Fitting a nanobody to a helix-turn-helix protein

A protein surface that mixes hydrocarbon with charge poses a double problem. A binder has to cover the nonpolar side chains closely enough to exclude water, while leaving the polar groups beside them either solvated or hydrogen bonded. The site considered here, on a helix-turn-helix domain protein from Coriobacterium glomerans, was of this kind: a largely helical patch of leucine, isoleucine and alanine, with lysine, glutamate and glutamine among them.

The target sequence was: MRALTSHGLGAQPNIVPTKFSLTFTETLRALMDAKGLRQVDLQSELISKAYLSKLLRGNIKEPTWRRACAMIDALGISLDEFRALQLQGGLPR

The starting nanobody sequence was: QVQLVESGGSLVQPGGSLRLSCAASGRTLSLLVVGWFRQAPGKEREFVAAIELVFGITNYADSAKGRFTLSRDNTKNTVYLQMNSLKPDDTAVYYCAASKSPDLSTSPESYDYWGQGTQVTVSS

Residues are numbered sequentially along each chain, rather than by an antibody convention. All structures and outcomes below were predicted by computation, and none was checked by experiment.

In the starting model, the binder's CDR1 loop placed L29 against target K35 and L37, with a backbone hydrogen bond to K35, and L32 against target I77, E81 and L85. In CDR2, V54 covered target A30, L31, A34 and L85, while F55 met target L22, A30, L85 and G89. P102 of CDR3 rested on target E81 and L85, and framework N74 touched target A34 and hydrogen bonded to its backbone. Each trial made one or two replacements in the binder and was compared with the reference, the best design up to that point.

In the first trial, L32F was predicted to bind more tightly. The phenylalanine kept the leucine's contacts with target I77 and L85, gave up E81, and reached target L31 and K35. Elsewhere, binder I57 settled against target Q88, and the backbone of P102 formed a hydrogen bond to that residue. The larger ring may have covered more nonpolar surface, although the new contacts at Q88 could also have contributed. This variant became the reference.

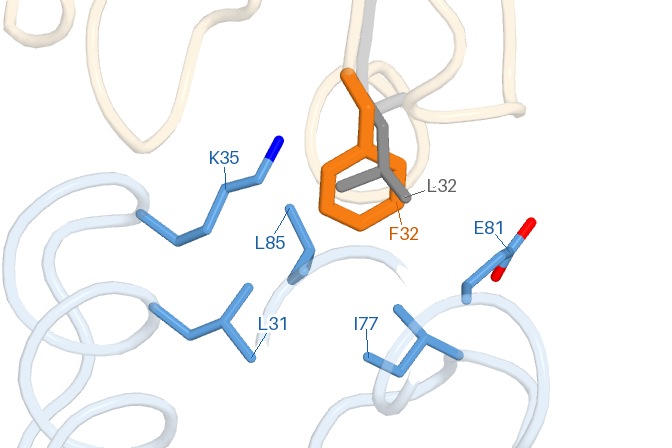
L32F near target L31, K35, I77, E81 and L85, with the old side chain in gray, the new one in orange and target residues in blue. The close-ups each come from a single predicted structure, whose polar contacts are dashed; the description keeps to bonds found in a majority of the models.

With P102A, the nanobody was predicted to bind much more weakly. The CDR3 proline had lain against target E81 and L85 and bonded through its backbone to Q88, but the alanine variant could not be placed reliably on the target. Alanine is smaller and leaves the backbone freer, changes that this particular design apparently could not absorb. The reference kept its proline.

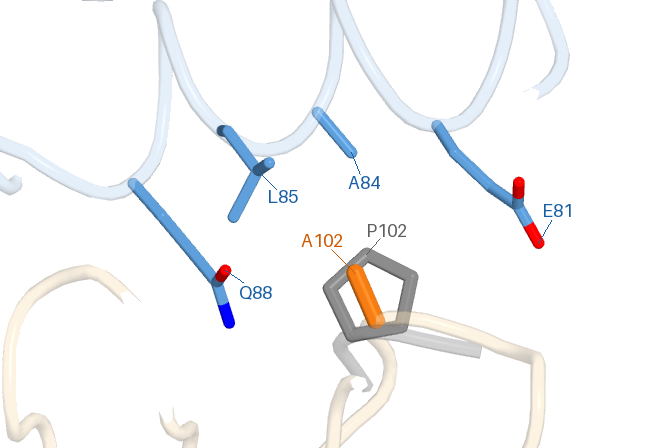
P102A beside target E81, A84, L85 and Q88.

D103E left predicted binding essentially unchanged. Aspartate and glutamate at this CDR3 position both only grazed target Q88, so lengthening the acidic side chain seemed to offer little. Binder N74 gained packing against target A34 without evident benefit, and the replacement was not retained.

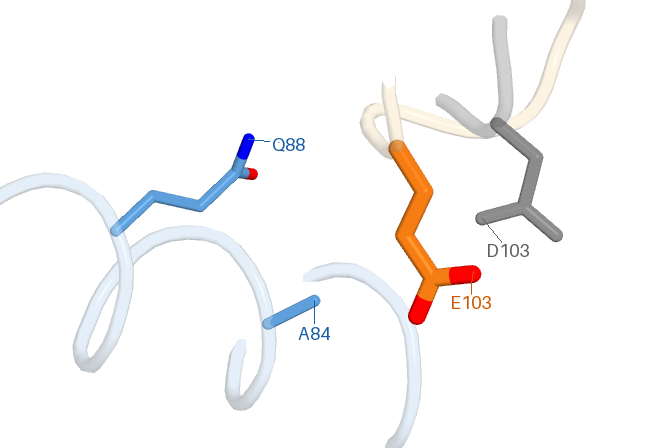
D103E with target A84 and Q88.

The pair V54L/K100Y was predicted to bind far more weakly and was discarded. V54 had sat among target A30, L31, A34 and L85, whereas K100 in CDR3 had only brushed target E81. The variant had no well-defined bound position. Leucine may have been too long for the valine's space, but the simultaneous loss of a positive charge near E81 prevented a firm assignment.

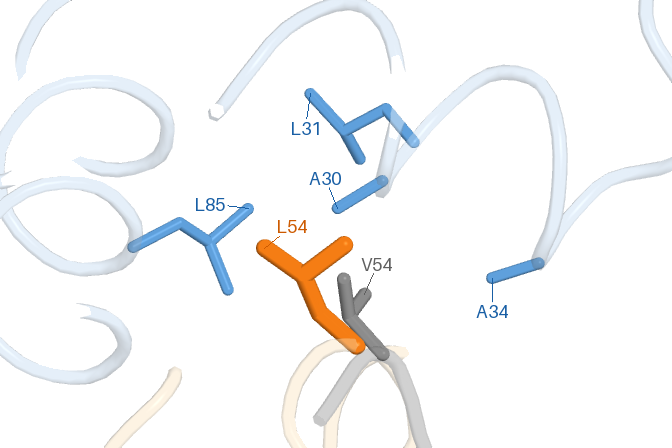
V54L laid onto the earlier design's pose, among target A30, L31, A34 and L85.

L31I/G56R was also predicted to bind much more weakly. Binder L31 in CDR1 had made a backbone hydrogen bond to target K35, and G56 in CDR2 had made no persistent contact. No dependable complex emerged for the variant. Branching next to the backbone at 31, or the loss of glycine's flexibility at 56, could have reshaped a loop. Neither replacement was kept.

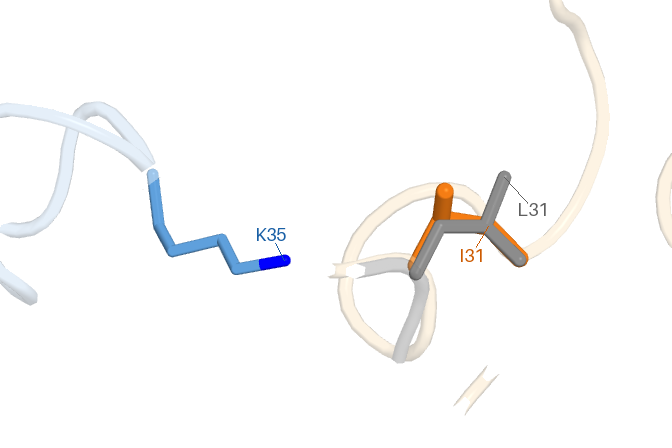
Binder L31I next to target K35.

The next trial, E52Q/P102A, gave a design predicted to bind more tightly. In CDR2, E52 had made only marginal contact with target L85 and Q88, whereas Q52 formed a hydrogen bond to Q88. A102 lost the proline's packing but preserved its backbone bond to Q88, and binder F32 gained contact with target E81. Since P102A alone had been strongly unfavorable in the same reference, E52Q made the difference between the two trials. A neutral amide can both donate and accept hydrogen bonds, and it probably cost less to bury beside L85 than a carboxylate. Both replacements entered the new reference, alongside F32.

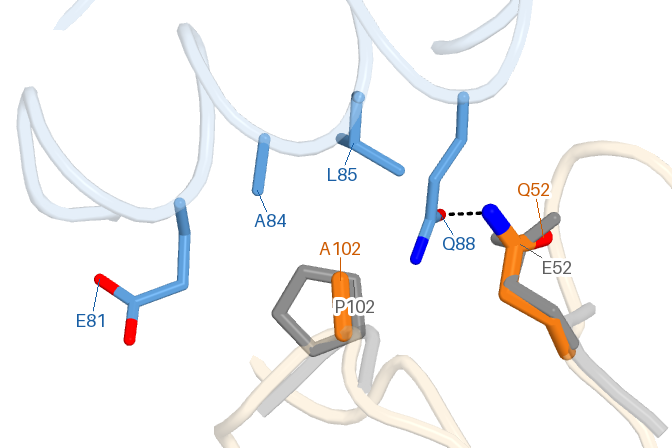
E52Q/P102A with target E81, A84, L85 and Q88.

For L31S/F55L, the prediction was much weaker binding. Binder L31 had bonded through its backbone to target K35, and the F55 ring had spanned target L22, A30, L85 and G89. With both side chains made smaller, the binding geometry became uncertain. Lost aromatic surface was a plausible cause, though the serine could have contributed. The reference stood.

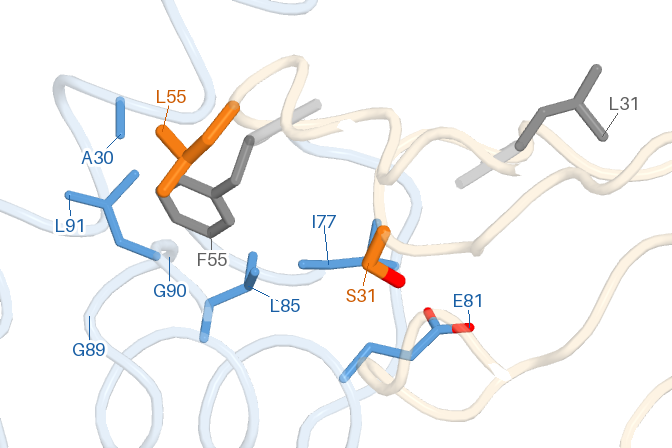
L31S/F55L with target residues including A30, I77, E81, L85 and G89.

F55M, made on its own, was predicted to bind far more weakly and was set aside. The phenylalanine's contacts with target L22, A30, L85 and G89 gave way to no convincing arrangement. Methionine is hydrophobic too, but it is slender and flexible. Together with the preceding trial, this suggested that the patch needed a broad, rigid ring, and that hydrophobicity alone was insufficient.

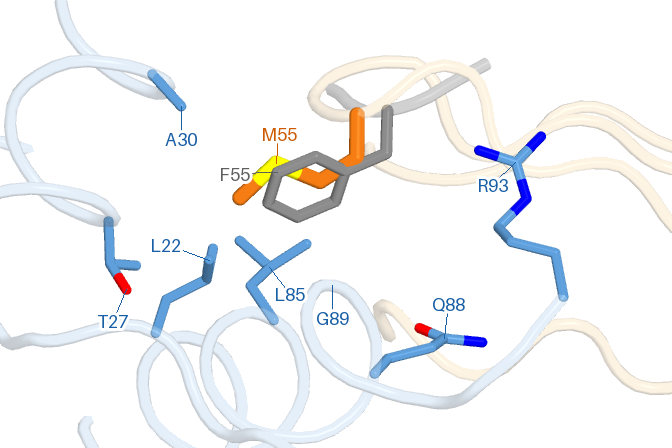
F55M among target residues including L22, A30, L85 and G89.

The CDR1 variant T28W was predicted to bind more weakly. Threonine and tryptophan both made a backbone hydrogen bond to target K35, and the large indole gained no packing partner. The contacts did not explain the decline, and the threonine was retained.

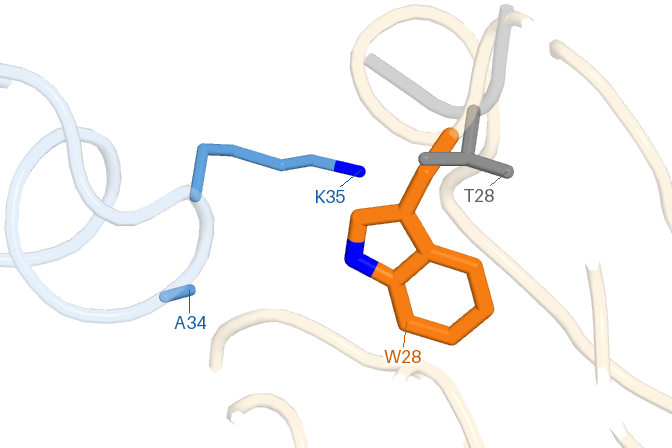
T28W near target A34 and K35, with the old binder laid onto the new pose.

S30A/K100E was predicted to bind much more weakly and was not adopted. Binder S30 had lain at the fringe of target G76 and I77, and K100 at the fringe of target E81, yet the variant lacked a credible bound position. Charges act beyond contact distance, so a glutamate at 100 might have been repelled by E81. The serine's hydroxyl could equally have supported CDR1.

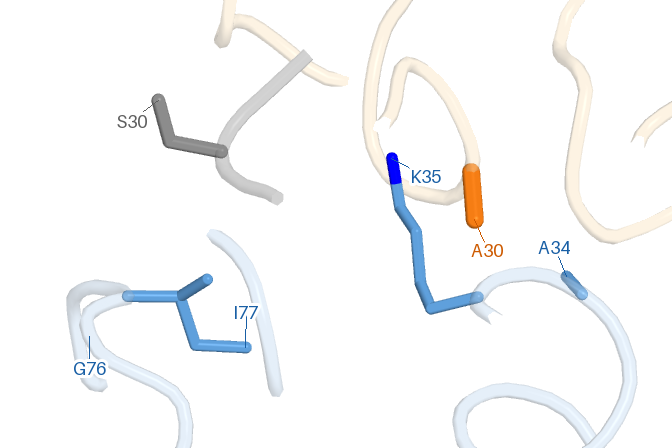
S30A laid onto the earlier design's pose, near target A34, K35, G76 and I77.

Combining L29S with A102F produced a design predicted to bind far more weakly. L29 had rested on target K35 and L37 and hydrogen bonded through its backbone to K35, while A102 had bonded to target Q88. No reliable complex was found for the variant. Serine removed nonpolar surface at one position and phenylalanine may have crowded the other, so the cause remained ambiguous. Both were dropped.

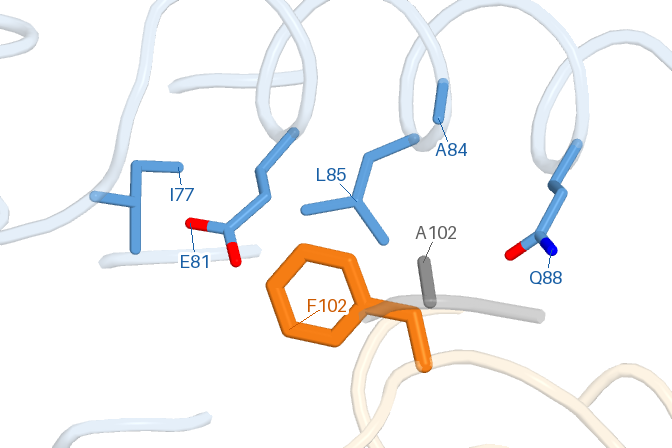
A102F beside target I77, E81, A84, L85 and Q88.

L31W/L53I was likewise predicted to bind much more weakly, leaving the reference unchanged. Binder L31 had contributed its backbone bond to target K35, and L53 in CDR2 had only skimmed target A34 and K35. The variant's placement was unresolved. Isoleucine, serine and tryptophan at 31 had now all accompanied large predicted losses, which hinted that leucine helped shape CDR1, but each had come with a second replacement.

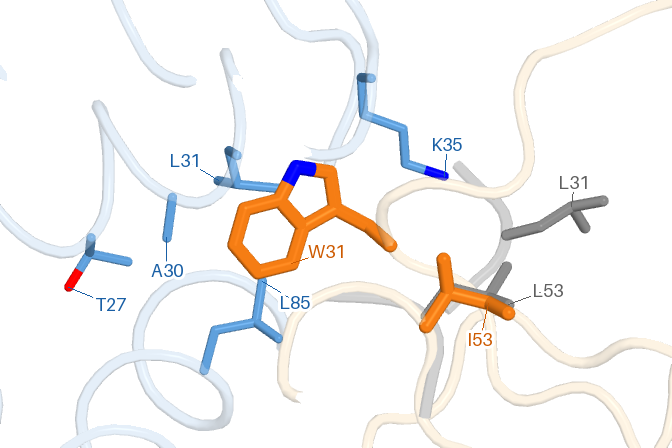
Binder L31W/L53I laid onto the earlier design's pose, with target T27, A30, L31, K35 and L85.

With L29Q alone, the design was predicted to bind more weakly. Glutamine preserved the backbone hydrogen bond to target K35 but lost the leucine's packing against K35 and L37, and binder T28 lost its own backbone bond to K35. A lysine side chain is hydrocarbon for most of its length, and a leucine probably suited that surface better than a polar amide did. L29 stayed in the reference.

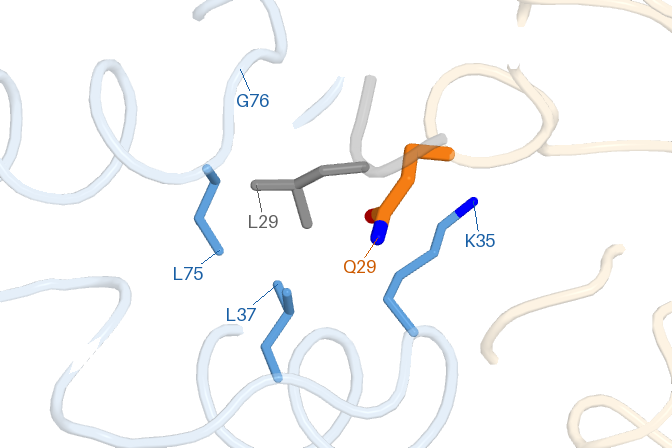
L29Q with target K35, L37, L75 and G76.

S101G, in CDR3, was predicted to bind much more weakly. Serine and glycine alike made only glancing contact with target E81, and the backbone of binder F55 even gained a hydrogen bond to target R93. These contacts did not account for the loss, although glycine may have made the loop too mobile. The serine was kept.

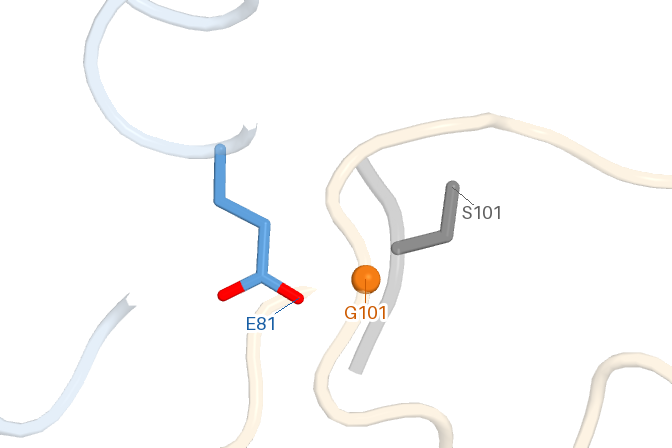
S101G beside target E81.

Much weaker binding was also predicted for L53V/S101H, which was passed over. Binder L53 had been peripheral to target A34 and K35, as S101 had been to target E81, but the variant could not be positioned with confidence. Either residue might have served mainly to organize its own loop; the paired change did not distinguish them.

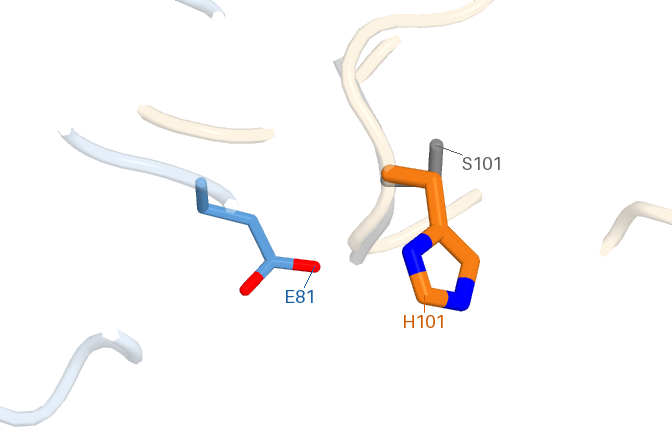
S101H laid onto the earlier design's pose, near target E81.

The S30N/Q52W variant was predicted to bind far more weakly. S30 had hardly met target G76 and I77, whereas Q52 had hydrogen bonded to target Q88. No trustworthy complex resulted. A bulky indole was unlikely to reproduce the glutamine's bond in the same space, though an effect of the asparagine could not be excluded. Neither replacement was carried forward.

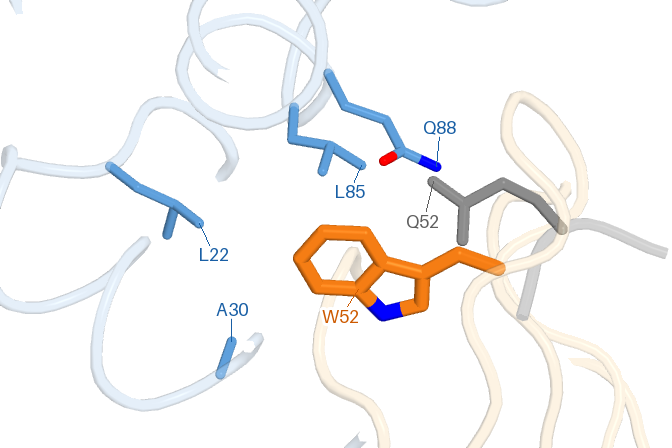
Q52W with target L22, A30, L85 and Q88.

V54R/D103Q was predicted to bind much more weakly, and the reference again stood. V54 had nestled against target A30, A34 and L85, while D103 had lain at the edge of target Q88. The variant found no clear bound position. A long, charged arginine in a compact nonpolar space was the likelier cause, consistent with the earlier leucine at 54, although neither had been tried alone.

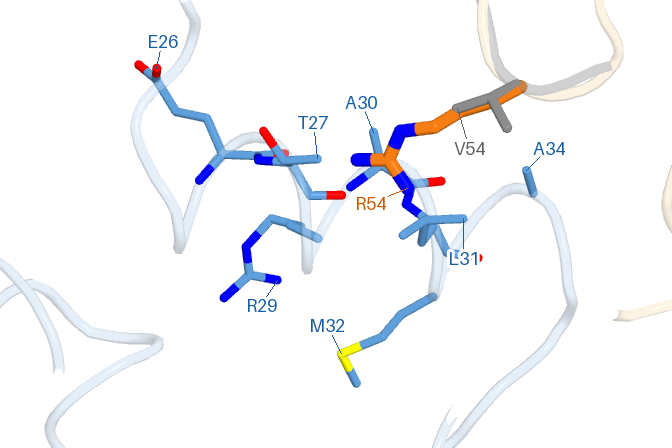
V54R laid onto the earlier design's pose, near target residues including A30, L31 and A34.

F32L, which restored the original CDR1 residue, was predicted to bind more tightly and became the reference. Leucine gave up the ring's contact with target L31 but kept I77, E81 and L85, and binder A102 gained packing against L85. Phenylalanine had thus been favored alongside E52 and P102, and leucine alongside Q52 and A102. Positions 32 and 102 both bordered target L85, so the best size at one may have depended on the other.

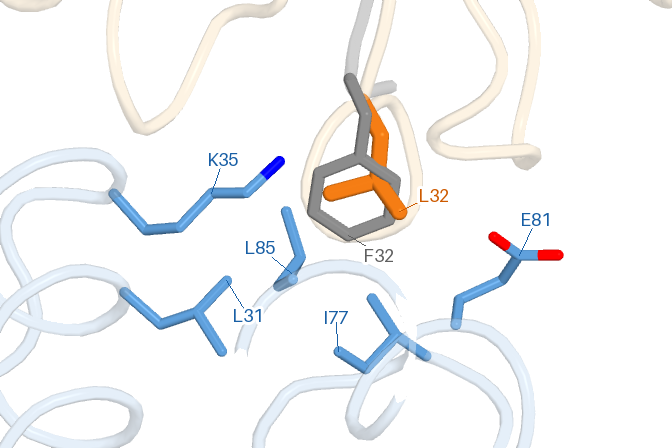
F32L among target L31, K35, I77, E81 and L85.

This was the best design of the series. It differed from the start only by E52Q/P102A, yet was predicted to bind much more tightly, with a confidently modelled interface.

Its sequence was: QVQLVESGGSLVQPGGSLRLSCAASGRTLSLLVVGWFRQAPGKEREFVAAIQLVFGITNYADSAKGRFTLSRDNTKNTVYLQMNSLKPDDTAVYYCAASKSADLSTSPESYDYWGQGTQVTVSS

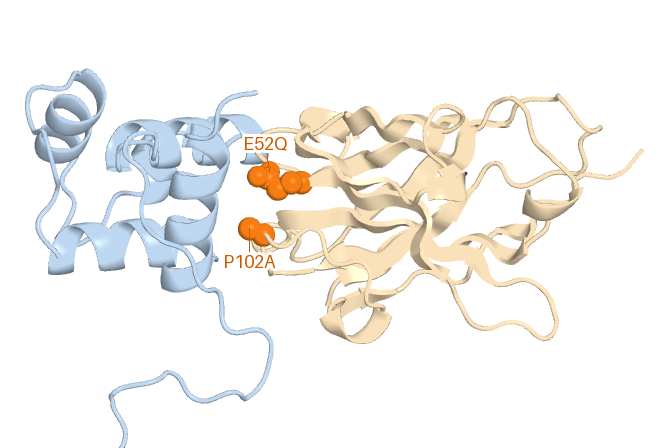
The whole final complex, with the target in pale blue, the binder in pale orange and the side chains that differ from the start as orange spheres.

The predictions favored a binder that covered the nonpolar patch around target L85 with closely sized side chains. These were an aromatic ring at 55 against target L22, A30, L85 and G89, a leucine at 32 against target I77, E81 and L85, and, on less direct evidence, a compact valine at 54 over target A30, L31, A34 and L85. Leucine was also favored at 29, where it finally touched target K35, L37 and L75.

Polar groups at the margins completed the modelled interface. The backbones of binder L29 and L31 bonded to target K35, and binder N74 to the backbone of target A34. Target Q88 was held by a neutral amide at 52 and packing from binder I57, while the backbone of binder A102 bonded to both target E81 and Q88. That alanine was favorable only in the company of Q52.

The predictions argued against methionine at 55, glutamine at 29, tryptophan at 28 and glycine at 101. Paired replacements also suggested avoiding longer side chains at 54, large rings at 52 or 102, and the loss of binder L31 or K100. Even residues with little direct contact deserved caution, and a choice such as that at 32 was worth revisiting once its neighbors had changed.